Design review: a nanobody against the DUF982 domain-containing protein from Bosea

The target is a DUF982 domain-containing protein from Bosea, and the sequence used may be one domain of it.

Target sequence: MPRHWFSRPVSIEATKSGQYLAVTSVEQAAELLIEWPERSNEWEEAFRSCAAAIHGKGTVIEARSAFEKEAAAANRLILASVG

The binder is a nanobody of 124 residues, numbered here sequentially along the chain rather than by an antibody scheme.

Starting binder sequence: QVQLVESGGGLVQAGGSLRLSCAASRRIYYPFAMAWFRQAPGKEREFVAKIRLVDDSTTYGDSVKGRFTISRDNAEYLVYLQMDSLKPEDTAVYYCAASLKLRPSDSESDYHYWGQGTQVTVSS

Backbone model:
């Protein structure tokens, strides 16, 4: 199956050292989510939205938005500069 | 909370057939795979069969190939294990499991949700 690419990356803090990771696809987001320890409402919506997109029952746009919201709620989101 | 419920276990004579069902209580997540494991008395839990829900591809443990078939119906949360040519060695508690990993292995550690199990007993 083709990978479900985001229209643009979601940047997150990858480690406790403050290094970032550019998340470029729904598949990458789903793999990261299962390793995160929290199971908040935002986490559940993010995983559900990512899985739905991979199953062809939801959109990449919705998955990206939900993943970004979870990353923000988990204090992992790194906002891009306004260009 | 996701709960898996197995049904269809029971007592059957050797050579017989049995069909197990597994239903997810709710559609909270889209799991990427569902599987059956089994545990015989005094033995470790072993992999029986897996179906990947994105493409319906299936994988079987060596001891059940050709006799067992995993399938699902078009309802997203219902998975079956058809067991044919049953042997006394198939006697075990059978567990349904679901994985949030895109490509889980045969290891039970790759499965995140588990049912309580259903007993299958094959008499000689």
């Amino acid at each position: 199956m083709p990978r479900h690419w985001f229209s643009r990356p979601v940047s997150i803090e990858a480690t406790k050292s403050g290094q970032y990771l550019a998340v470029t696809s729904v598949e990458q987001a789903a793999e990261l989510l299962i390793e995160w320890p929290e199971r908040s409402n935002e986490w559940e919506e993010a995983f559900r939205s990512c899985a739905a997109a991979i199953h062809g029952k939801g959109t990449v746009i919705e998955a990206r938005s939900a993943f970004e919201k979870e990353a923000a709620a988990a204090n992992r989101l790194i906002l891009a500069s306004v260009g | 909370q996701v709960q898996l419920v197995e049904s269809g276990g029971g007592l059957v004579q050797a050579g017989g057939s049995l069909r197990l069902s597994c239903a997810a209580s709710r559609r909270i997540y889209y799991p990427f795979a569902m599987a059956w494991f089994r545990q015989a008395p005094g033995k470790e839990r072993e992999f029986v069969a897996k179906i990947r829900l994105v493409d319906d591809s299936t994988t079987y443990g060596d001891s059940v190939k050709g006799r067992f078939t995993i399938s699902r119906d078009n309802a997203e949360y219902l998975v079956y294990l058809q067991m044919d040519s049953l042997k006394p060695e198939d006697t075990a508690v059978y567990y349904c499991a679901a994985s949030l990993k895109l490509r889980p292995s045969d290891s039970e550690s790759d499965y995140h949700y588990w049912g309580q199990g259903t007993q299958v007993t094959v008499s000689s």

Both the complex structures and the verdicts on binding are computed; nothing here has been measured.

The first mutant changes the starting design by Phe32Tyr, Leu100Tyr and Lys101Leu. What follows for predicted binding is a large impairment, so the start remains the current lead. In the lead, the binder's Phe32, in the first binding loop (CDR1), lies against the target's Phe47, Ala51, Ile54 and His55. Leu100 and Lys101, in CDR3, contact Phe47 and Ile34 respectively. The mutant yields no pose reliable enough to read. One plausible reason is that the tyrosines bring polar hydroxyls to a largely apolar patch.

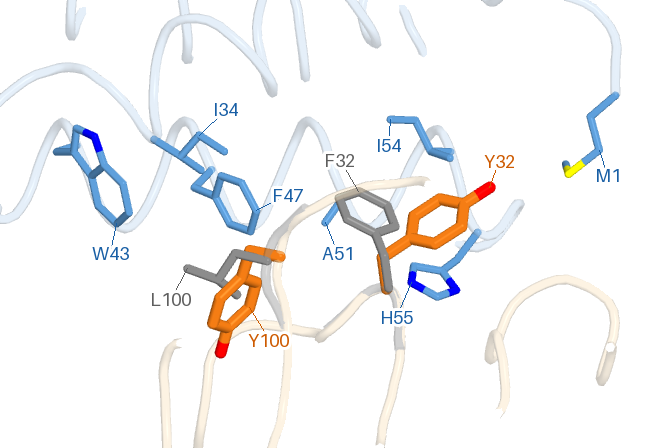
Phe32Tyr and Leu100Tyr, old side chains gray and new ones orange, laid onto the earlier design's pose beside target residues in blue, including Ile34, Phe47, Ala51 and His55. Dashes in these pictures mark polar contacts in a single prediction; the text follows the consensus of the predictions, so the two can differ.

Note re Ile28Tyr with Lys101Leu: the pair is expected to weaken affinity for the target severely, and neither substitution is kept. Ile28, in CDR1, only grazes the target's Arg48 in the lead, while Lys101 rests on Ile34. No dependable pose emerges for the mutant, and the lead's contacts do not explain so large a loss. Lys101Leu also appears in the previous mutant, but never alone, so its share is unknown.

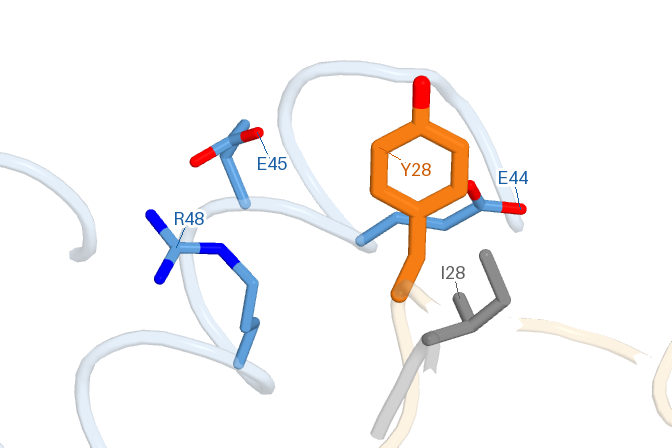
Ile28Tyr beside the target's Glu44, Glu45 and Arg48.

The Tyr29Trp, Tyr30Phe and Leu100Ile variant is one to drop; it is predicted to bind the target far worse than the current lead. In the lead, Tyr29 packs against the target's Trp43, Glu44 and Phe47, and its CDR1 neighbor Tyr30 against Ala51, Ala52 and His55. Leu100 meets Phe47. All the replacements are close relatives of the originals, and the mutant's placement is too uncertain to show what goes wrong. The contacts leave this result unexplained.

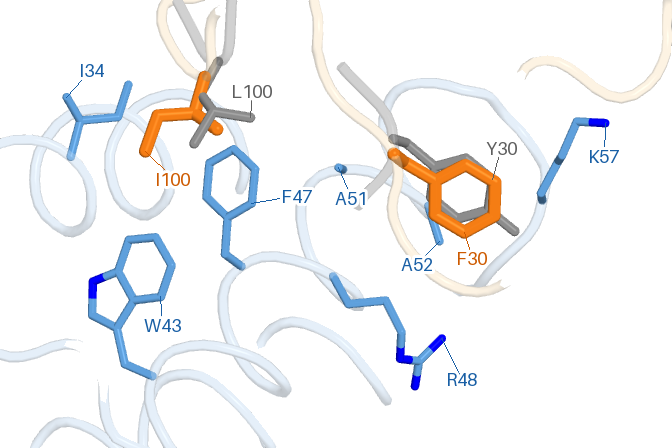
Tyr30Phe and Leu100Ile near target residues including Ile34, Trp43, Phe47 and Ala51.

Binding with Tyr30Phe and Leu100Ser worsens greatly in the prediction, and the start is still the lead. Tyr30Phe removes a hydroxyl but keeps the ring; Leu100Ser replaces an apolar side chain with a small polar one. Again the modelled position cannot be trusted. Serine probably offers the target's Phe47 too little apolar surface, though Tyr30Phe comes with it and may share the blame.

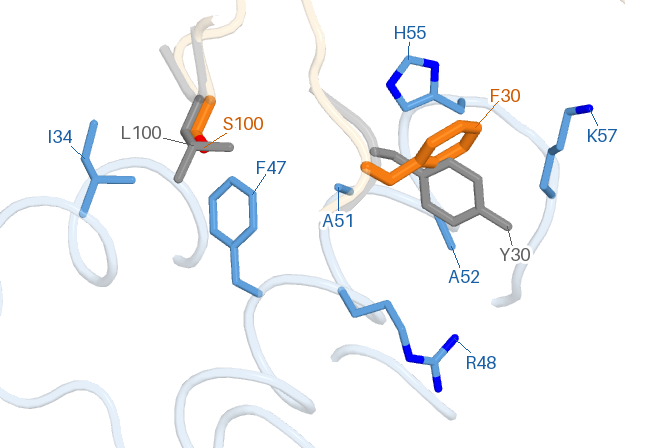
Tyr30Phe and Leu100Ser, laid onto the earlier design's pose, near target residues including Ile34, Phe47, Ala51 and His55.

In the Tyr29Asp and Arg103Tyr variant, the predicted bond with the target is stronger than in the running best, and both substitutions are carried forward. Position 29 exchanges its contacts with Trp43, Glu44 and Phe47 for one with Arg48, whose positive charge probably suits aspartate. Tyr103, in CDR3, grazes Met1, where Arg103 had no steady contact. Around them, the binder's Arg26 forms a salt bridge with the target's Glu44, and Tyr30 leaves Ala51, Ala52 and His55 to hydrogen-bond with Glu44. The two substitutions arrive together, so neither can claim the gain.

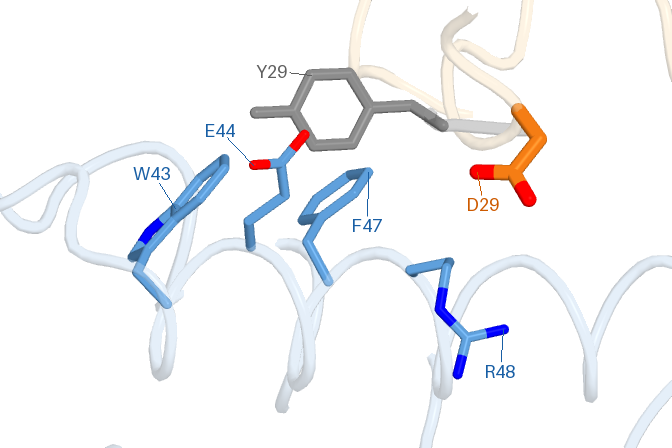
Tyr29Asp beside the target's Trp43, Glu44, Phe47 and Arg48.

The mutant with Tyr30Phe, Leu100Lys and Leu102Tyr should bind the target much less tightly than the current lead, which stays unchanged. In that lead Tyr30 hydrogen-bonds to Glu44 and also touches Phe47 and Arg48. Leu100 lies against Ile34, Trp43 and Phe47, and Leu102, also in CDR3, just reaches Ile54. No clear pose survives the changes. A charged lysine is likely a poor match for the apolar surroundings of Leu100, but the other substitutions are not cleared.

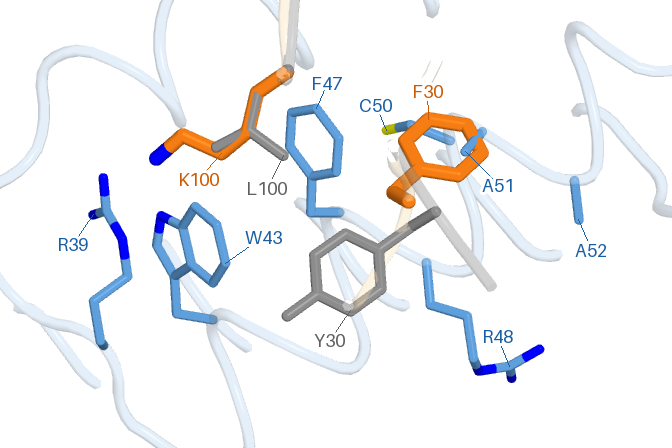
Tyr30Phe and Leu100Lys, laid onto the earlier design's pose, near target residues including Trp43, Phe47, Arg48 and Ala51.

The current lead is next changed by Pro31Phe, Leu53Ser and Lys101Arg. What follows for predicted binding is enhancement, and all three substitutions are carried forward. Phe31 merely brushes His55, as Pro31 did. Ser53, in CDR2, gains a hydrogen bond to His55, which Leu53 only grazed. Arg101 packs on Ile34 and forms a salt bridge with Glu35, a pairing of opposite charges that may help. Asp29 also moves from Arg48 to His55, bonding there through its backbone. One less welcome feature is the binder's Arg27 lying close to the target's Lys57, like charge near like. The separate contributions remain unresolved.

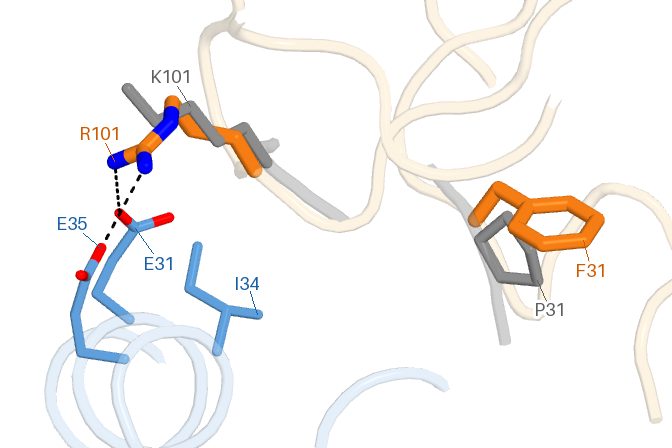
Pro31Phe and Lys101Arg with the target's Glu31, Ile34 and Glu35.

Note re Val54Thr with Asp56Ser: the pair is predicted to leave affinity for the target about as it is, and it is not adopted. Val54, in CDR2, touches Met1 and His55; Thr54 keeps only His55. Position 56, also in CDR2, has no steady target contact with either residue. The loss of the Met1 contact seems to matter little here, perhaps because threonine is close to valine in size.

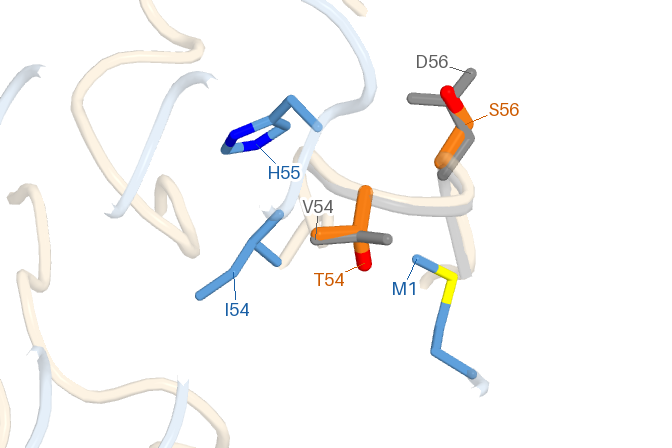
Val54Thr and Asp56Ser near the target's Met1, Ile54 and His55.

The Val54Thr and Ser109Glu variant brings no clear gain and no clear loss in predicted binding, so the lead stands. This time Thr54 keeps both Met1 and His55. Position 109, in CDR3, has no steady contact before or after, so its new negative charge apparently finds no partner on the target.

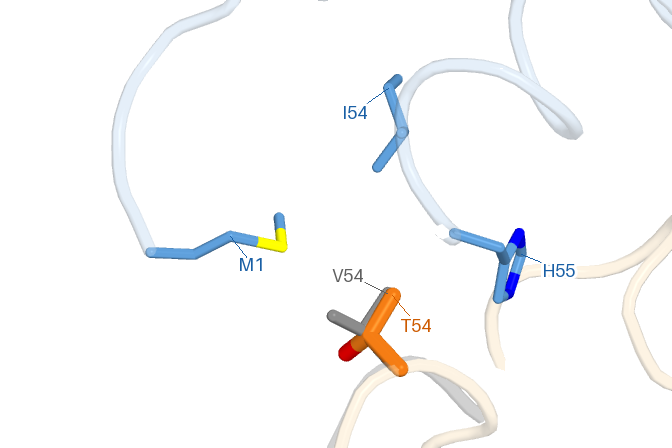
Val54Thr near the target's Met1, Ile54 and His55.

Binding with Arg26Gly and Tyr30Arg worsens in the prediction, and neither substitution is kept. Gly26 loses the salt bridge to Glu44, while Arg30 makes one with the same residue and gives up its contact with Arg48. One arginine thus stands in for another at Glu44, which probably adds no charge pairing overall. Asp29 also leaves His55 and returns to Arg48, so the damage cannot be pinned on one position.

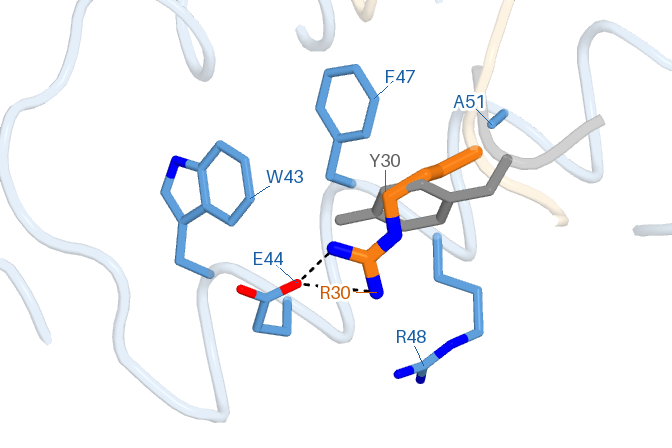
Tyr30Arg near the target's Trp43, Glu44, Phe47, Arg48 and Ala51.

In the Phe32Met, Ser53Leu and Arg101Lys variant, the predicted bond with the target is about as strong as in the running best, which is retained. Met32 keeps the contacts with Phe47, Ala51, Ile54 and His55, likely because it too is sizable and apolar. Leu53 gives up the hydrogen bond to His55, and Lys101 gives up the salt bridge to Glu35 and only skims Ile34. Positions 53 and 101 are back to their starting residues here at no clear cost, so those polar contacts look helpful at most, not essential.

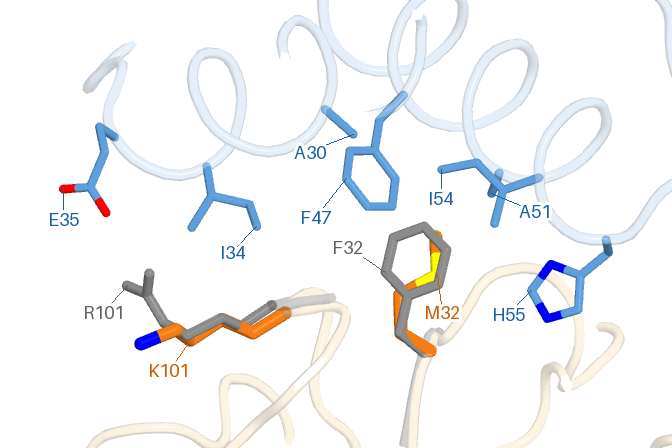
Phe32Met and Arg101Lys near target residues including Ile34, Glu35, Phe47 and Ile54.

The mutant with Ser53Asn and Val54Thr should bind the target less tightly than the current lead, and is set aside. Asn53 loses the hydrogen bond to His55 and barely meets it, while Thr54 keeps His55 but not Met1. Because Val54Thr is neutral in both earlier pairings, Asn53 is the likelier source of trouble. The lost hydrogen bond is not a full explanation, however, since Leu53 lacks it too without clear harm in its own mutant.

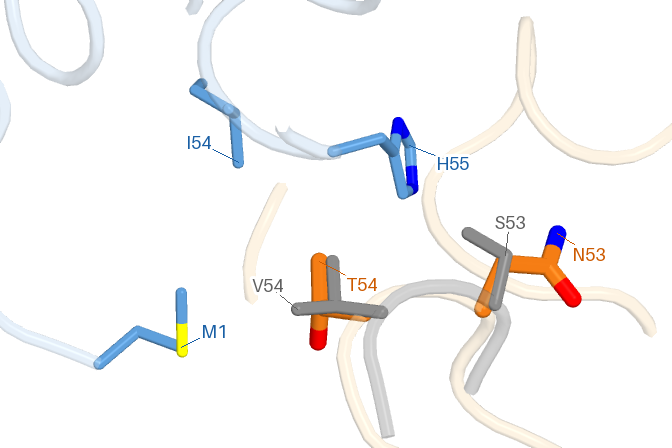
Ser53Asn and Val54Thr near the target's Met1, Ile54 and His55.

The lead is now changed by Asp29Thr, Tyr30Arg and Leu102Lys. What follows for predicted binding is a severe impairment, and nothing is carried forward. In the lead, Asp29 pairs its charge with Lys57 and hydrogen-bonds to His55 through its backbone, Tyr30 bonds with Glu44, and Leu102 packs on Glu27. The model does not settle on a credible arrangement for the mutant. Uncharged threonine cannot form the salt bridge to Lys57, a probable part of the loss, though the three effects are inseparable.

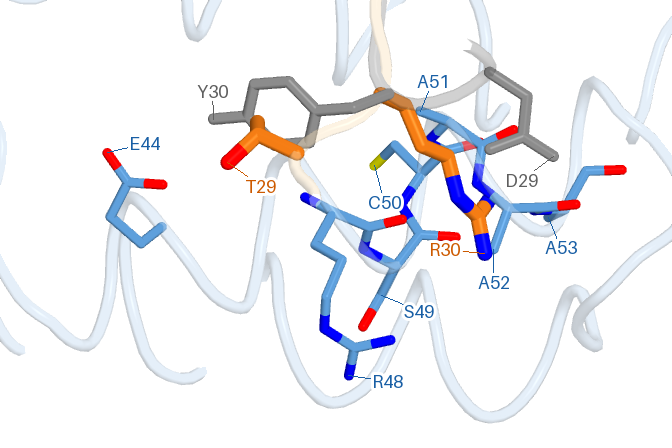
Asp29Thr and Tyr30Arg, laid onto the earlier design's pose, near target residues including Glu44, Arg48, Ala51 and Ala52.

Note re Phe31Pro, Ser53Tyr and Leu100Pro: together they are predicted to weaken affinity for the target drastically, and the lead is unchanged. Phe31Pro restores the starting residue at a position that only skims His55. Tyr53 puts a large ring where a small serine bonds with His55, and Pro100 replaces the leucine that packs on Ile34 and Phe47. The mutant has no readable pose. Proline's smaller apolar surface may be part of the problem, but the blame stays shared.

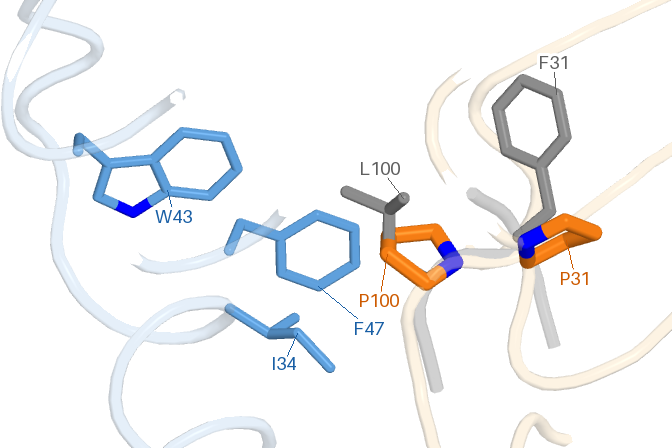
Phe31Pro and Leu100Pro near the target's Ile34, Trp43 and Phe47.

The Arg27Phe and Asp29Ser variant is another to drop, with predicted binding worse than the lead's. Phe27 escapes the like charge of Lys57 and packs on Trp43, Glu44 and Phe47, an apparently good aromatic match. Yet the whole pose shifts: Ser29 has no steady contact, Arg26 loses its salt bridge to Glu44, and Tyr30 loses its hydrogen bond there. The lost polar pairings probably outweigh the new aromatic contacts.

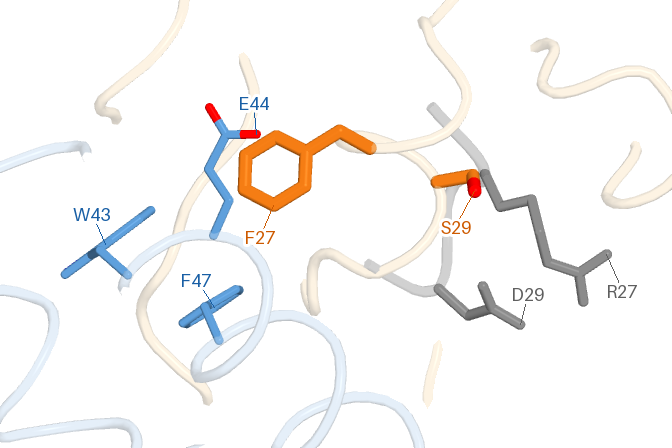
Arg27Phe and Asp29Ser near the target's Trp43, Glu44 and Phe47, with the old binder laid onto the new pose.

Binding with Phe32Ile and Leu100Tyr worsens sharply in the prediction, so the lead holds. Phe32 sits among Phe47, Ala51, Ile54 and His55, and Leu100 against Ile34 and Phe47; the mutant's own contacts cannot be read with confidence. Tyrosine is larger and more polar than leucine, which may suit the site of Leu100 poorly. It also appears in the first mutant, again beside a change at position 32, so the two positions remain entangled.

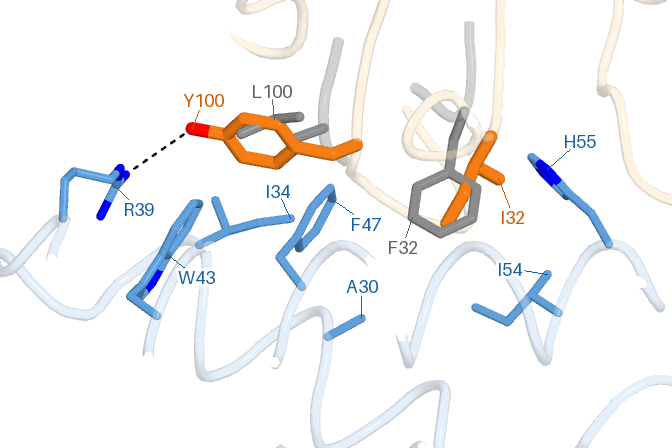
Phe32Ile and Leu100Tyr near target residues including Ile34, Trp43, Phe47 and Ile54.

In the Arg26Leu and Ser53Met variant, the predicted bond with the target is weaker than in the running best, and neither substitution is adopted. Leu26 cannot make the salt bridge to Glu44, and Met53 no longer meets His55. Asp29 turns from His55 to a salt bridge with Arg48, and Leu100 gains Trp43, but this does not compensate. Losing the positive charge at position 26 is a likely contributor, as Gly26 also accompanies a loss.

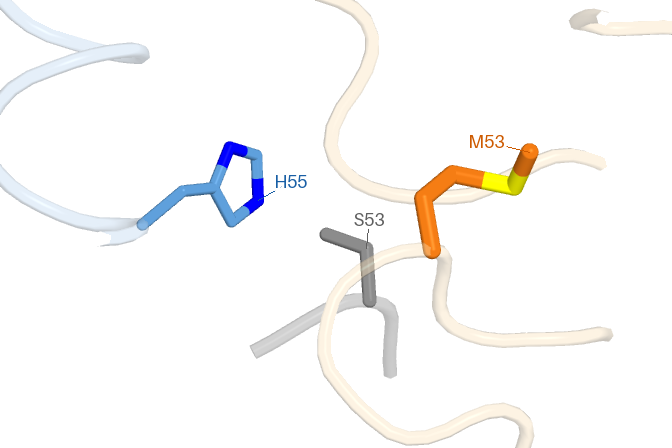
Ser53Met beside the target's His55.

The mutant with Asp29Asn and Leu102Phe should bind the target far less tightly than the current lead, which therefore stays. Here the pose is readable. Asn29 keeps the backbone hydrogen bond to His55 but, being neutral, loses the salt bridge to Lys57. Phe102 trades Glu27 for Met1 and Ile54 and adds a backbone hydrogen bond to Glu31. The lost charge pairing may matter, but the contacts do not account for a fall this large.

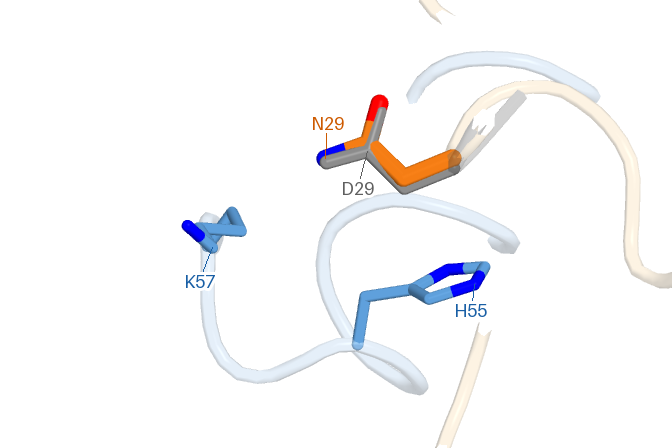
Asp29Asn beside the target's His55 and Lys57.

The best design overall is thus the start with Tyr29Asp, Pro31Phe, Leu53Ser, Lys101Arg and Arg103Tyr, predicted to bind far better than the start.

Final binder sequence: QVQLVESGGGLVQAGGSLRLSCAASRRIDYFFAMAWFRQAPGKEREFVAKIRSVDDSTTYGDSVKGRFTISRDNAEYLVYLQMDSLKPEDTAVYYCAASLRLYPSDSESDYHYWGQGTQVTVSS

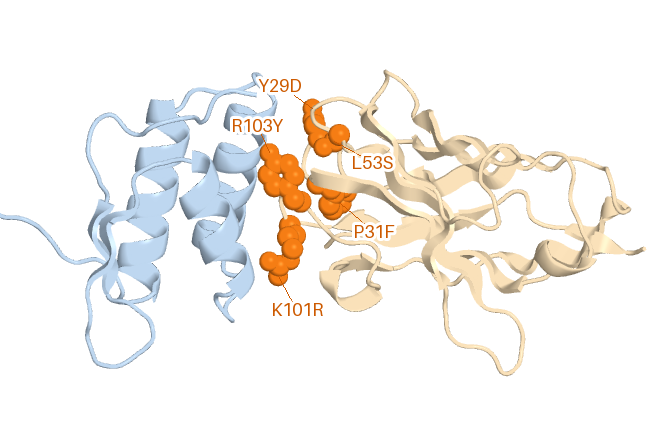
The whole final complex, with the target in pale blue, the binder in pale orange and the side chains that differ from the start as orange spheres.

What the predictions favor on this target is an apolar core edged with matched charges. At the core, binder position 100 wants leucine against Ile34 and Phe47: every replacement tried, whether polar, charged, bulky or even the similar isoleucine, accompanies a large predicted loss, though always alongside other changes. Position 32 wants a sizable apolar side chain against Phe47, Ala51, Ile54 and His55. Phenylalanine serves, methionine appears tolerated, and tyrosine and isoleucine fail only in company with Leu100Tyr.

Around that core, the target offers Glu44 to a positive charge at position 26 and to tyrosine at position 30, and Lys57 to aspartate at position 29. Glu76, in the binder's framework, also pairs with Lys57. Changes at 26, 29 and 30 are best avoided: after Asp29 is in place, all those tried coincide with losses, though none is tested alone. Leucine at 102 also looks worth keeping, with the same doubt.

Other positions are more forgiving. Serine at 53 and arginine at 101 add polar contacts with His55 and Glu35, yet leucine and lysine there cost nothing clear when tried together. Asparagine, methionine and tyrosine at 53 all appear in weaker mutants. Threonine can probably replace valine at 54. The broader caution is that new contacts do not guarantee a gain: Phe27 and Phe102 both find new partners, in mutants that are still predicted to bind worse.